# Reading the Interface Between a Minibinder and CheW

The binder covers a surface of chemotaxis protein CheW, from Bacillota, where strands, loops and a stretch of helix form a hydrophobic patch with polar and acidic edges.

Target sequence: MRTATEREQYIECGIGDEKYGIPIQDIHEIIKMQEITRIPNVMPYVKGVINLRGKIVPVVSLRHIFRLSEEEYSKTTRIIVIHHQEDTVGIIVDRVNKVTTFSDIQPPPDRVGGVSGSFLVGIGLTGHDLVGILKLDQVLLHE

Starting minibinder, 79 residues: RNLLEIKLEEVNKKFKVVLAKQKEVLETPEMLAEPEKREIVKASVILNDQFMNMFLRGGRLKRAQKFLKDAQELLAEIQ

Predicted structure:
Amino acid sequence: MRTATEREQYIECGIGDEKYGIPIQDIHEIIKMQEITRIPNVMPYVKGVINLRGKIVPVVSLRHIFRLSEEEYSKTTRIIVIHHQEDTVGIIVDRVNKVTTFSDIQPPPDRVGGVSGSFLVGIGLTGHDLVGILKLDQVLLHE
Amino acid sequence: RNLLEIKLEEVNKKFKVVLAKQKEVLETPEMLAEPEKREIVKASVILNDQFMNMFLRGGRLKRAQKFLKDAQELLAEIQ
């Protein structure tokens, strides 16, 4: 499991009032919401697929994975397309804020804002902010 | 070789057989005559293949077994 170093960069994104980070090296691109083709008989957190320049990419709802209430999409809603190991998956977030780094990373607590700490690598500290660093394997493979 | 690895390989082998049959059904005259349905089934096959590989790589036997069952049910529906 990789811990952040002083020079490692993250994309900071948001869901509700909480901030989360994804290592920038795992991000293929960030796109605006587009129509998602619903696929029947899949896990509830899988919203469907999009066609990204001829490639079919599954799209998952991070809110659903976190067991948070659904929100209507807005002008700030984004799909973060990650490329992790050999997988390409889109993750819906409420907004994407900025590129950031962390001065320190602390172990995750058992819960943060109603979300299990098992989804986090740790809590990144940047200025006066706390950012939950996503554990992508747990997010994508959660049971 | 441990029991988990043996069971994961058994699921993978069965899944690959089901996947090949699903791809064959996508090219049948019946499926080609229903392009909207065909696009949804094709996307489902691609999605299930990707998630199956993710769960096999992650050692998640119960999830892999579920995806195998779901793939078998899809095949039965489209034949």
């Amino acid at each position: 499991m990789r811990t952040a170093t002083e020079r490692e960069q993250y994309i900071e994104c948001g869901i509700g009032d909480e901030k989360y980070g994804i290592p920038i090296q795992d991000i293929h691109e960030i796109i605006k919401m587009q129509e998602i083709t619903r696929i029947p008989n899949v896990m509830p957190y899988v919203k469907g697929v999009i066609n990204l320049r001829g490639k079919i990419v599954p799209v998952v709802s991070l809110r659903h994975i976190f067991r948070l209430s659904e929100e209507e999409y807005s002008k700030t809603t984004r799909i973060i397309v990650i490329h992790h190991q050999e997988d390409t998956v889109g993750i819906i977030v409420d907004r994407v804020n900025k590129v950031t780094t962390f001065s320190d990373i602390q172990p995750p607590p058992d819960r943060v804002g109603g979300v299990s700490g098992s989804f986090l690598v740790g809590i990144g500290l940047t200025g006066h902010d706390l950012v939950g660093i996503l554990k992508l394997d747990q997010v994508l493979l959660h049971e | 070789r441990n029991l988990l690895e043996i069971k994961l390989e058994e699921v993978n082998k069965k899944f690959k057989v089901v996947l090949a049959k699903q791809k064959e059904v996508l090219e049948t005259p019946e499926m080609l005559a229903e392009p909207e349905k065909r696009e949804i089934v094709k996307a489902s096959v691609i999605l299930n293949d990707q998630f199956m590989n993710m769960f096999l790589r992650g050692g998640r036997l119960k999830r892999a077994q579920k995806f195998l069952k779901d793939a078998q049910e899809l095949l039965a529906e489209i034949q």

All structures and outcomes here are computed predictions, untested in the laboratory. Each round makes one edit to the template, the best design so far, and the edit carries forward only if it improves on that design.

## Round 1: I46L

Binder I46, in helix 2, rests against target I56. What does I46L do?

It is predicted to destabilize the complex. Leucine still touches I56, so the contacts alone do not explain the loss.

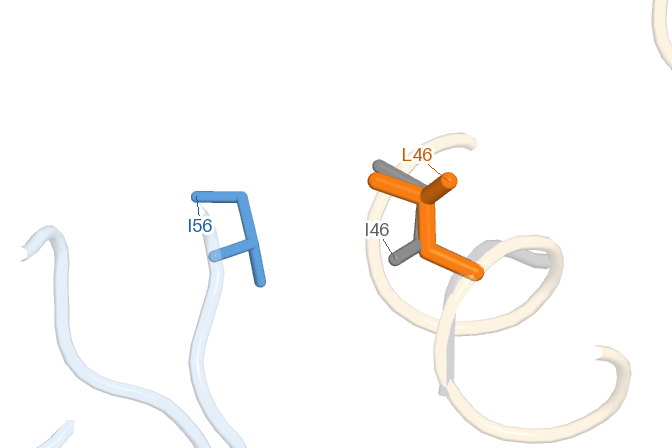
I46L beside target I56, with the old side chain gray, the new one orange and the target's residues blue. These views use one predicted model apiece and draw its polar contacts as dashes; a bond that most other predictions lack is treated as absent in the text.

## Round 2: V11S

Binder V11, in helix 1, makes no lasting contact with CheW. Does V11S matter?

The edit is predicted to destabilize the complex. Serine also stays off the target. Elsewhere, some new packing appears, but binder R60 loses its salt bridge to target E143. A polar residue here may weaken the binder's own fold.

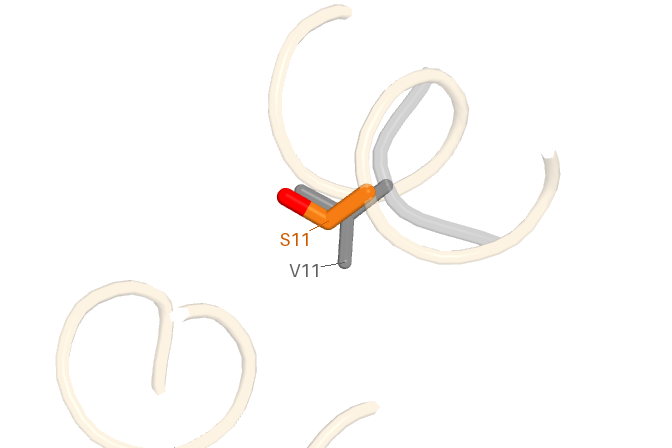
V11S, with no target residue near enough to draw.

## Round 3: F67T

In helix 3, binder F67 lies against target M43. How does F67T fare?

It is predicted to stabilize the complex and joins the template. Threonine only grazes M43, while binder A43 and L47 gain contact with target I39, and binder S44 hydrogen-bonds to the backbone of target P40. Binder I46 and F51 lose touch with target I56 and M43, respectively, and the binder's R60 salt bridge goes. Removing the bulky ring may let helix 2 settle against the target loop.

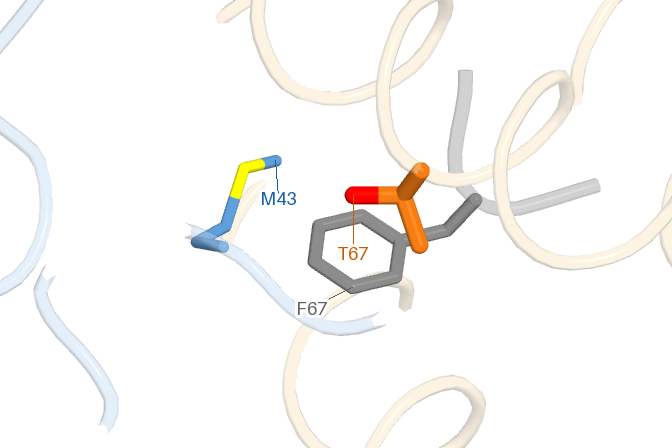
F67T beside target M43.

## Round 4: F55Y

Binder F55, in helix 2, contacts target M43 and L141. What comes of adding a hydroxyl with F55Y?

Predicted stability is about the same, so F55 stays. Tyrosine keeps L141 and trades M43 for a hydrogen bond to target Y45, perhaps an even exchange.

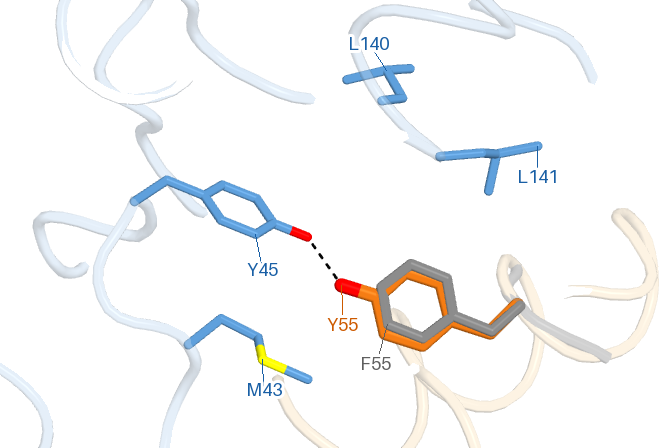
F55Y among target M43, Y45, L140 and L141.

## Round 5: R57Q

Binder R57, in helix 2, hydrogen-bonds to target Q85 and forms a salt bridge with target D87. What follows from R57Q?

The edit is predicted to destabilize the complex severely, leaving no reliable binding arrangement. Shorter, neutral glutamine cannot form the salt bridge, which probably anchors this end of the helix.

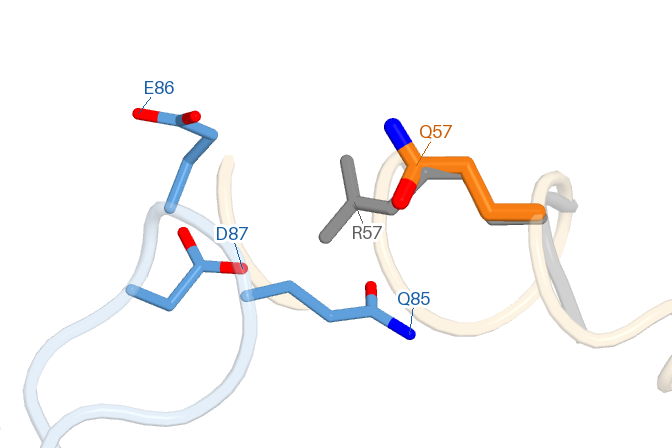
R57Q near target Q85, E86 and D87.

## Round 6: F51T

Binder F51, in helix 2, sits on target V46 and P58. How does the complex respond to F51T?

A large destabilization is predicted, and the binder's placement becomes uncertain. Threonine is probably too small and polar to cover this hydrophobic patch.

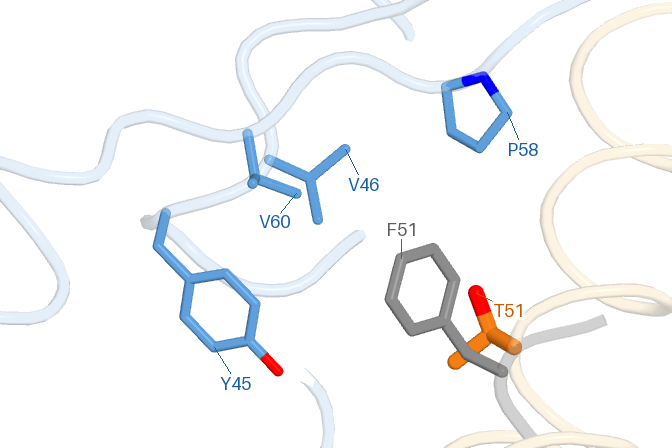
F51T among target Y45, V46, P58 and V60.

## Round 7: D70N

Binder D70, in helix 3, touches target N41. What happens when D70N removes its charge?

This is predicted to stabilize the complex, and the template now carries F67T and D70N. Asparagine keeps the N41 contact, though binder R63 loses its packing against target H142. A neutral amide may be easier to shield from water than a carboxylate.

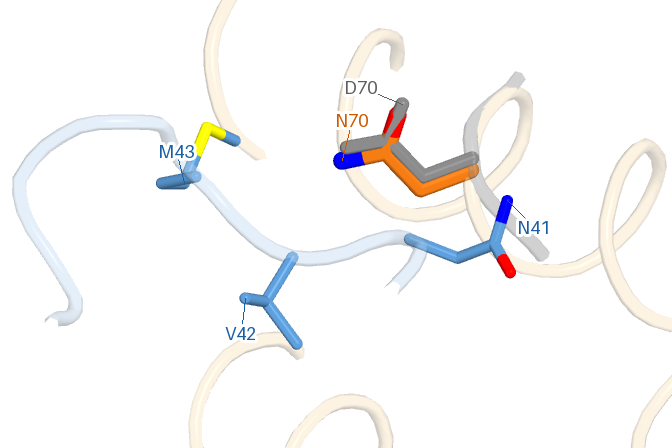
D70N beside target N41, V42 and M43.

## Round 8: R63K

Binder R63, in helix 3, hydrogen-bonds to the backbone and side chain of target H142 and touches target E143. What does R63K change?

Predicted stability hardly moves, and R63 remains. Lysine keeps the backbone bond and lies against both residues, suggesting that either long, positive side chain serves.

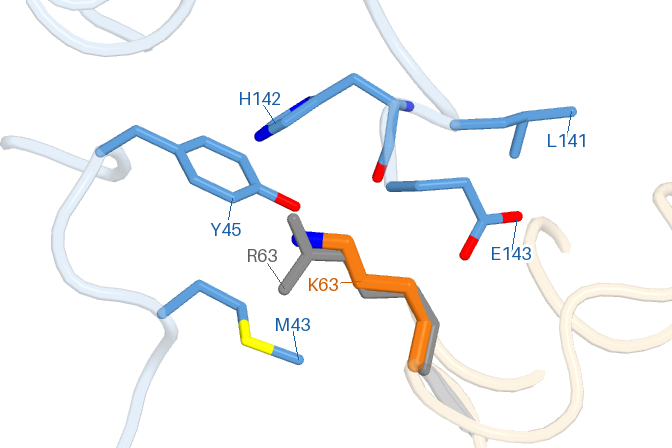
R63K near target L141, H142 and E143.

## Round 9: R60Q

From a loop, binder R60 contacts target L141 and E143 and hydrogen-bonds to the L141 backbone. How does R60Q compare?

It is predicted to destabilize the complex greatly. Glutamine touches both residues but lacks the hydrogen bond and the charge. Attraction to acidic E143 may matter even without a steady salt bridge.

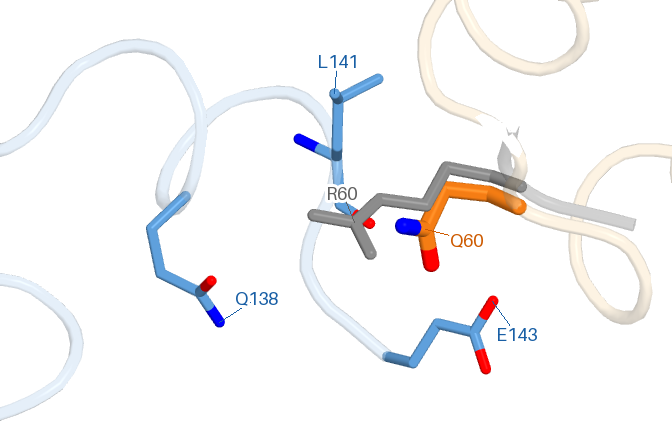
R60Q beside target Q138, L141 and E143.

## Round 10: N70S

Binder N70 rests on target N41. What is the effect of shortening it with N70S?

The model predicts a destabilized complex. Serine scarcely reaches N41, and that weakened contact is the likely cost.

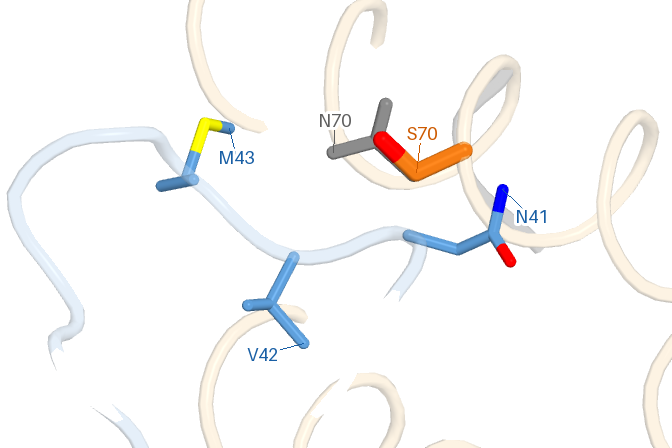
N70S near target N41, V42 and M43.

## Round 11: R60K

Binder R60 still meets target L141 and E143 and bonds to the L141 backbone. What does R60K do?

It leaves predicted stability essentially unchanged, so R60 stays. Like glutamine, lysine touches both residues without the hydrogen bond, which points to positive charge as the more important feature.

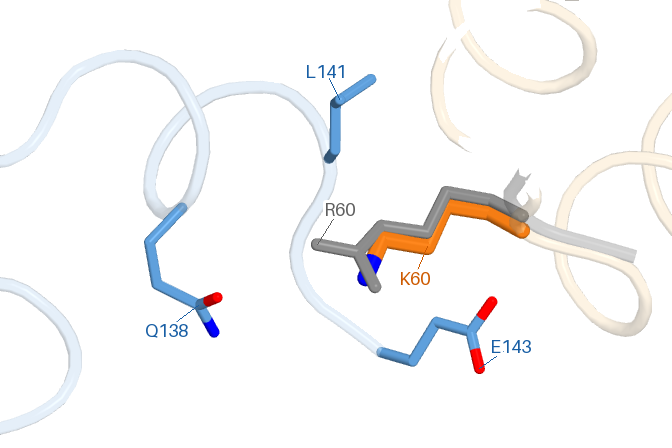
R60K with target Q138, L141 and E143.

## Round 12: N70V

N70V puts a branched hydrophobic side chain where binder N70 touches target N41. What results?

The edit is predicted to destabilize the complex sharply. Valine contacts target N41 and V42, and further contacts appear elsewhere, so lost packing is no explanation. Its branching close to the backbone may suit this helical site poorly, and it offers N41 no polar group.

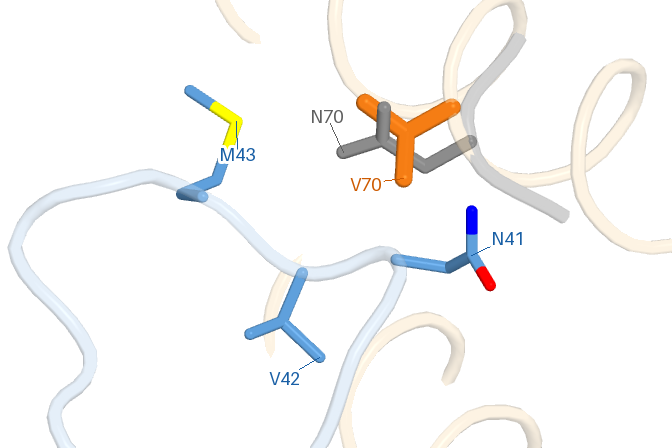
N70V beside target N41, V42 and M43.

## Round 13: R60M

R60M places a long, neutral side chain where binder R60 meets target L141 and E143. How does it fare?

It is predicted to destabilize the complex, though less than R60Q. Methionine retains both contacts without the backbone bond. Its hydrophobic fit against L141 may partly offset the missing charge.

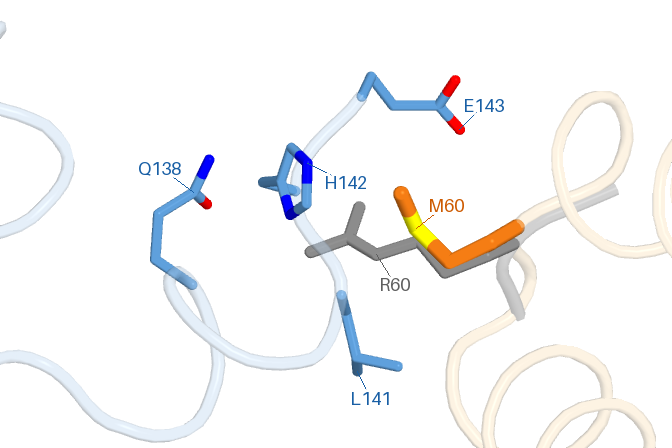
R60M near target Q138, L141, H142 and E143.

## Round 14: F55H

In the current template, binder F55 leans on target L141. What happens with F55H?

Strong destabilization is predicted, with no dependable placement of the binder. Histidine's ring is probably too small and polar to partner leucine as phenylalanine and tyrosine do.

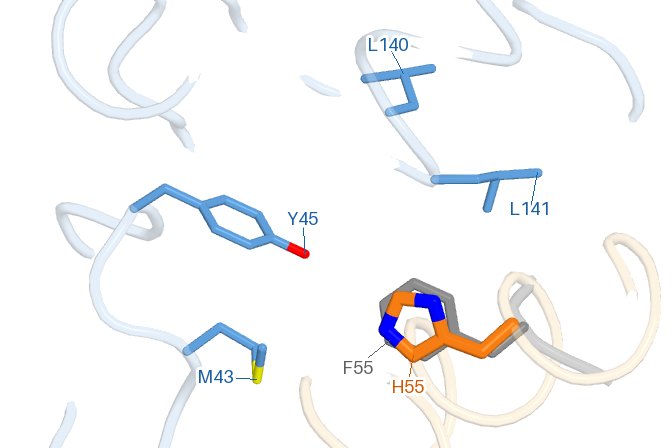
F55H among target M43, Y45, L140 and L141.

## Round 15: S44A

Binder S44, in helix 2, hydrogen-bonds to the backbone of target P40. Does removing its hydroxyl with S44A matter?

The complex is predicted to be about as stable, and S44 is retained. Alanine only brushes target I39 and P40, so the hydrogen bond seems to add little.

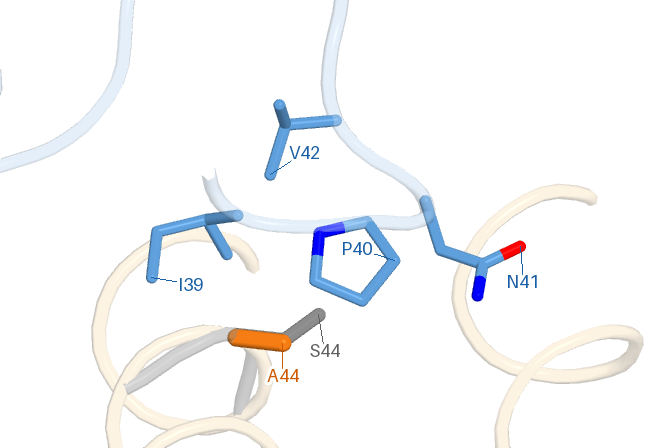
S44A beside target I39, P40, N41 and V42.

## Round 16: N70Y

Binder N70 contacts target N41. What does the much larger side chain of N70Y do there?

Predicted stability holds level, so the template keeps N70. Tyrosine spreads across target N41, V42 and M43. There appears to be room for a ring with a polar tip, whose extra packing may make up for losing the amide.

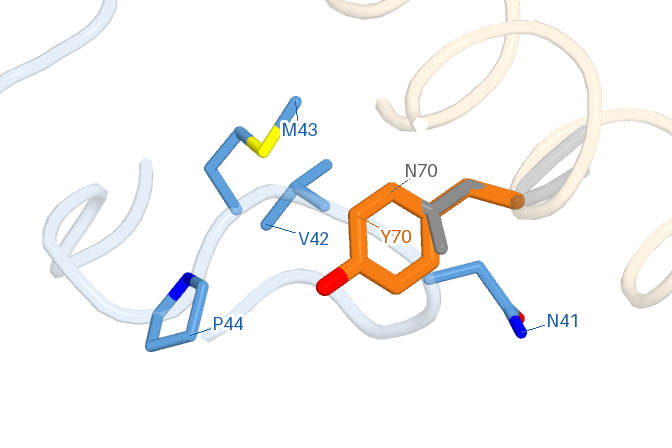
N70Y with target N41, V42, M43 and P44.

## Round 17: S44M

S44M lengthens the binder side chain that bonds to the backbone of target P40. What follows?

It is predicted to destabilize the complex substantially. Methionine touches target I39, P40 and N41, but binder N48 loses its hydrogen bond to the N41 backbone, and binder L74 loses its N41 contact. The added bulk probably wedges the target loop away.

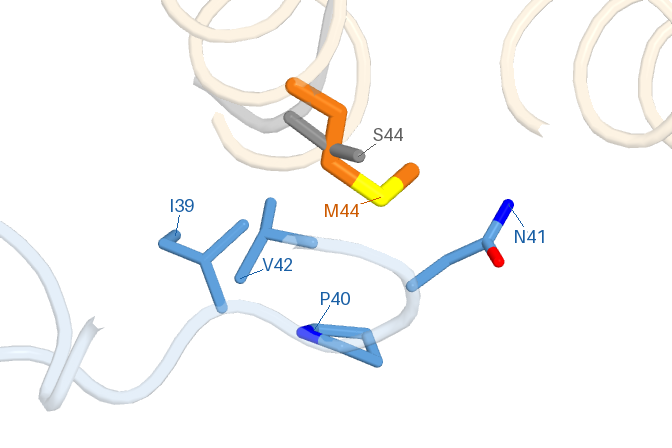
S44M near target I39, P40, N41 and V42.

## Round 18: F55R

F55R introduces a positive charge where binder F55 meets target L141. What is the result?

The edit is predicted to destabilize the complex heavily, and no trustworthy arrangement emerges. As with histidine, the likely cause is losing a large hydrophobic ring, here compounded by charge on a nonpolar surface.

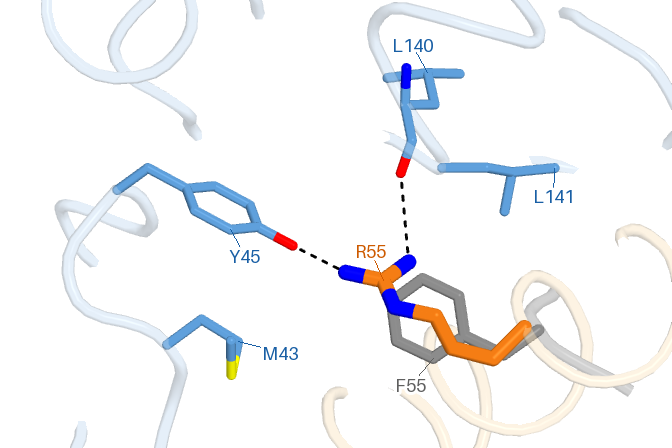
F55R among target M43, Y45, L140 and L141.

## Round 19: L47V

Binder L47, in helix 2, touches target I39, V42, V49 and P58. What does trimming it with L47V do?

It is predicted to stabilize the complex and enters the template. Valine keeps I39 and P58, binder A43 shifts from target I39 to V49, and binder S44 gains packing against target P40. The shorter side chain may let the helix seat more snugly.

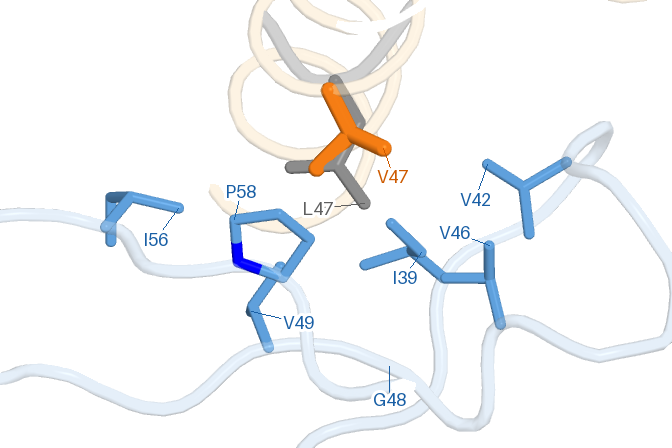
L47V among target I39, V42, V49 and P58.

## The best design

The best design combines L47V, F67T and D70N, and its complex is predicted to be far more stable than the starting one, with a confidently modelled interface.

Final sequence: RNLLEIKLEEVNKKFKVVLAKQKEVLETPEMLAEPEKREIVKASVIVNDQFMNMFLRGGRLKRAQKTLKNAQELLAEIQ

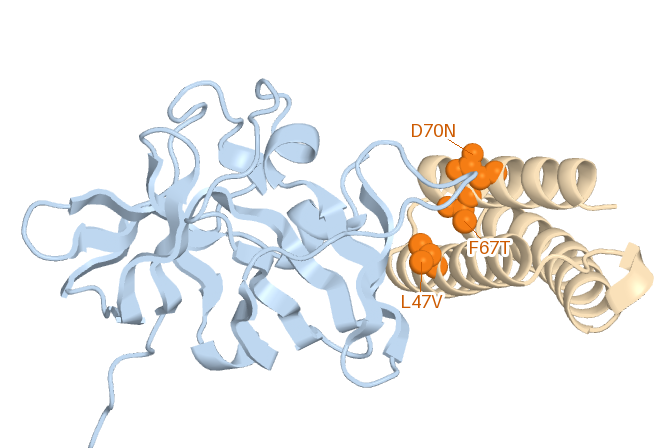
The final complex, with the target pale blue, the binder pale orange and side chains that differ from the start as orange spheres.

## What CheW wants from a binder

The predictions favor large hydrophobic rings on binder helix 2: F51 against target Y45, V46 and P58, and phenylalanine or tyrosine at 55 against target L141. At the edges they favor positive charge, with binder R57 pairing with target D87 and arginine or lysine at binder 60 and 63 near target E143.

Along the target loop from I39 to M43, modelled fit matters more than added contacts. The binder does best with serine or alanine at 44, valine at 47, threonine at 67, and asparagine or tyrosine at 70.

The predictions argue against bulk at binder 44, a small polar residue at 51, histidine or arginine at 55, neutral replacements at 57 or 60, and aspartate, serine or valine at 70. They also favor keeping binder I46 and V11, although neither makes steady target contact in the final design.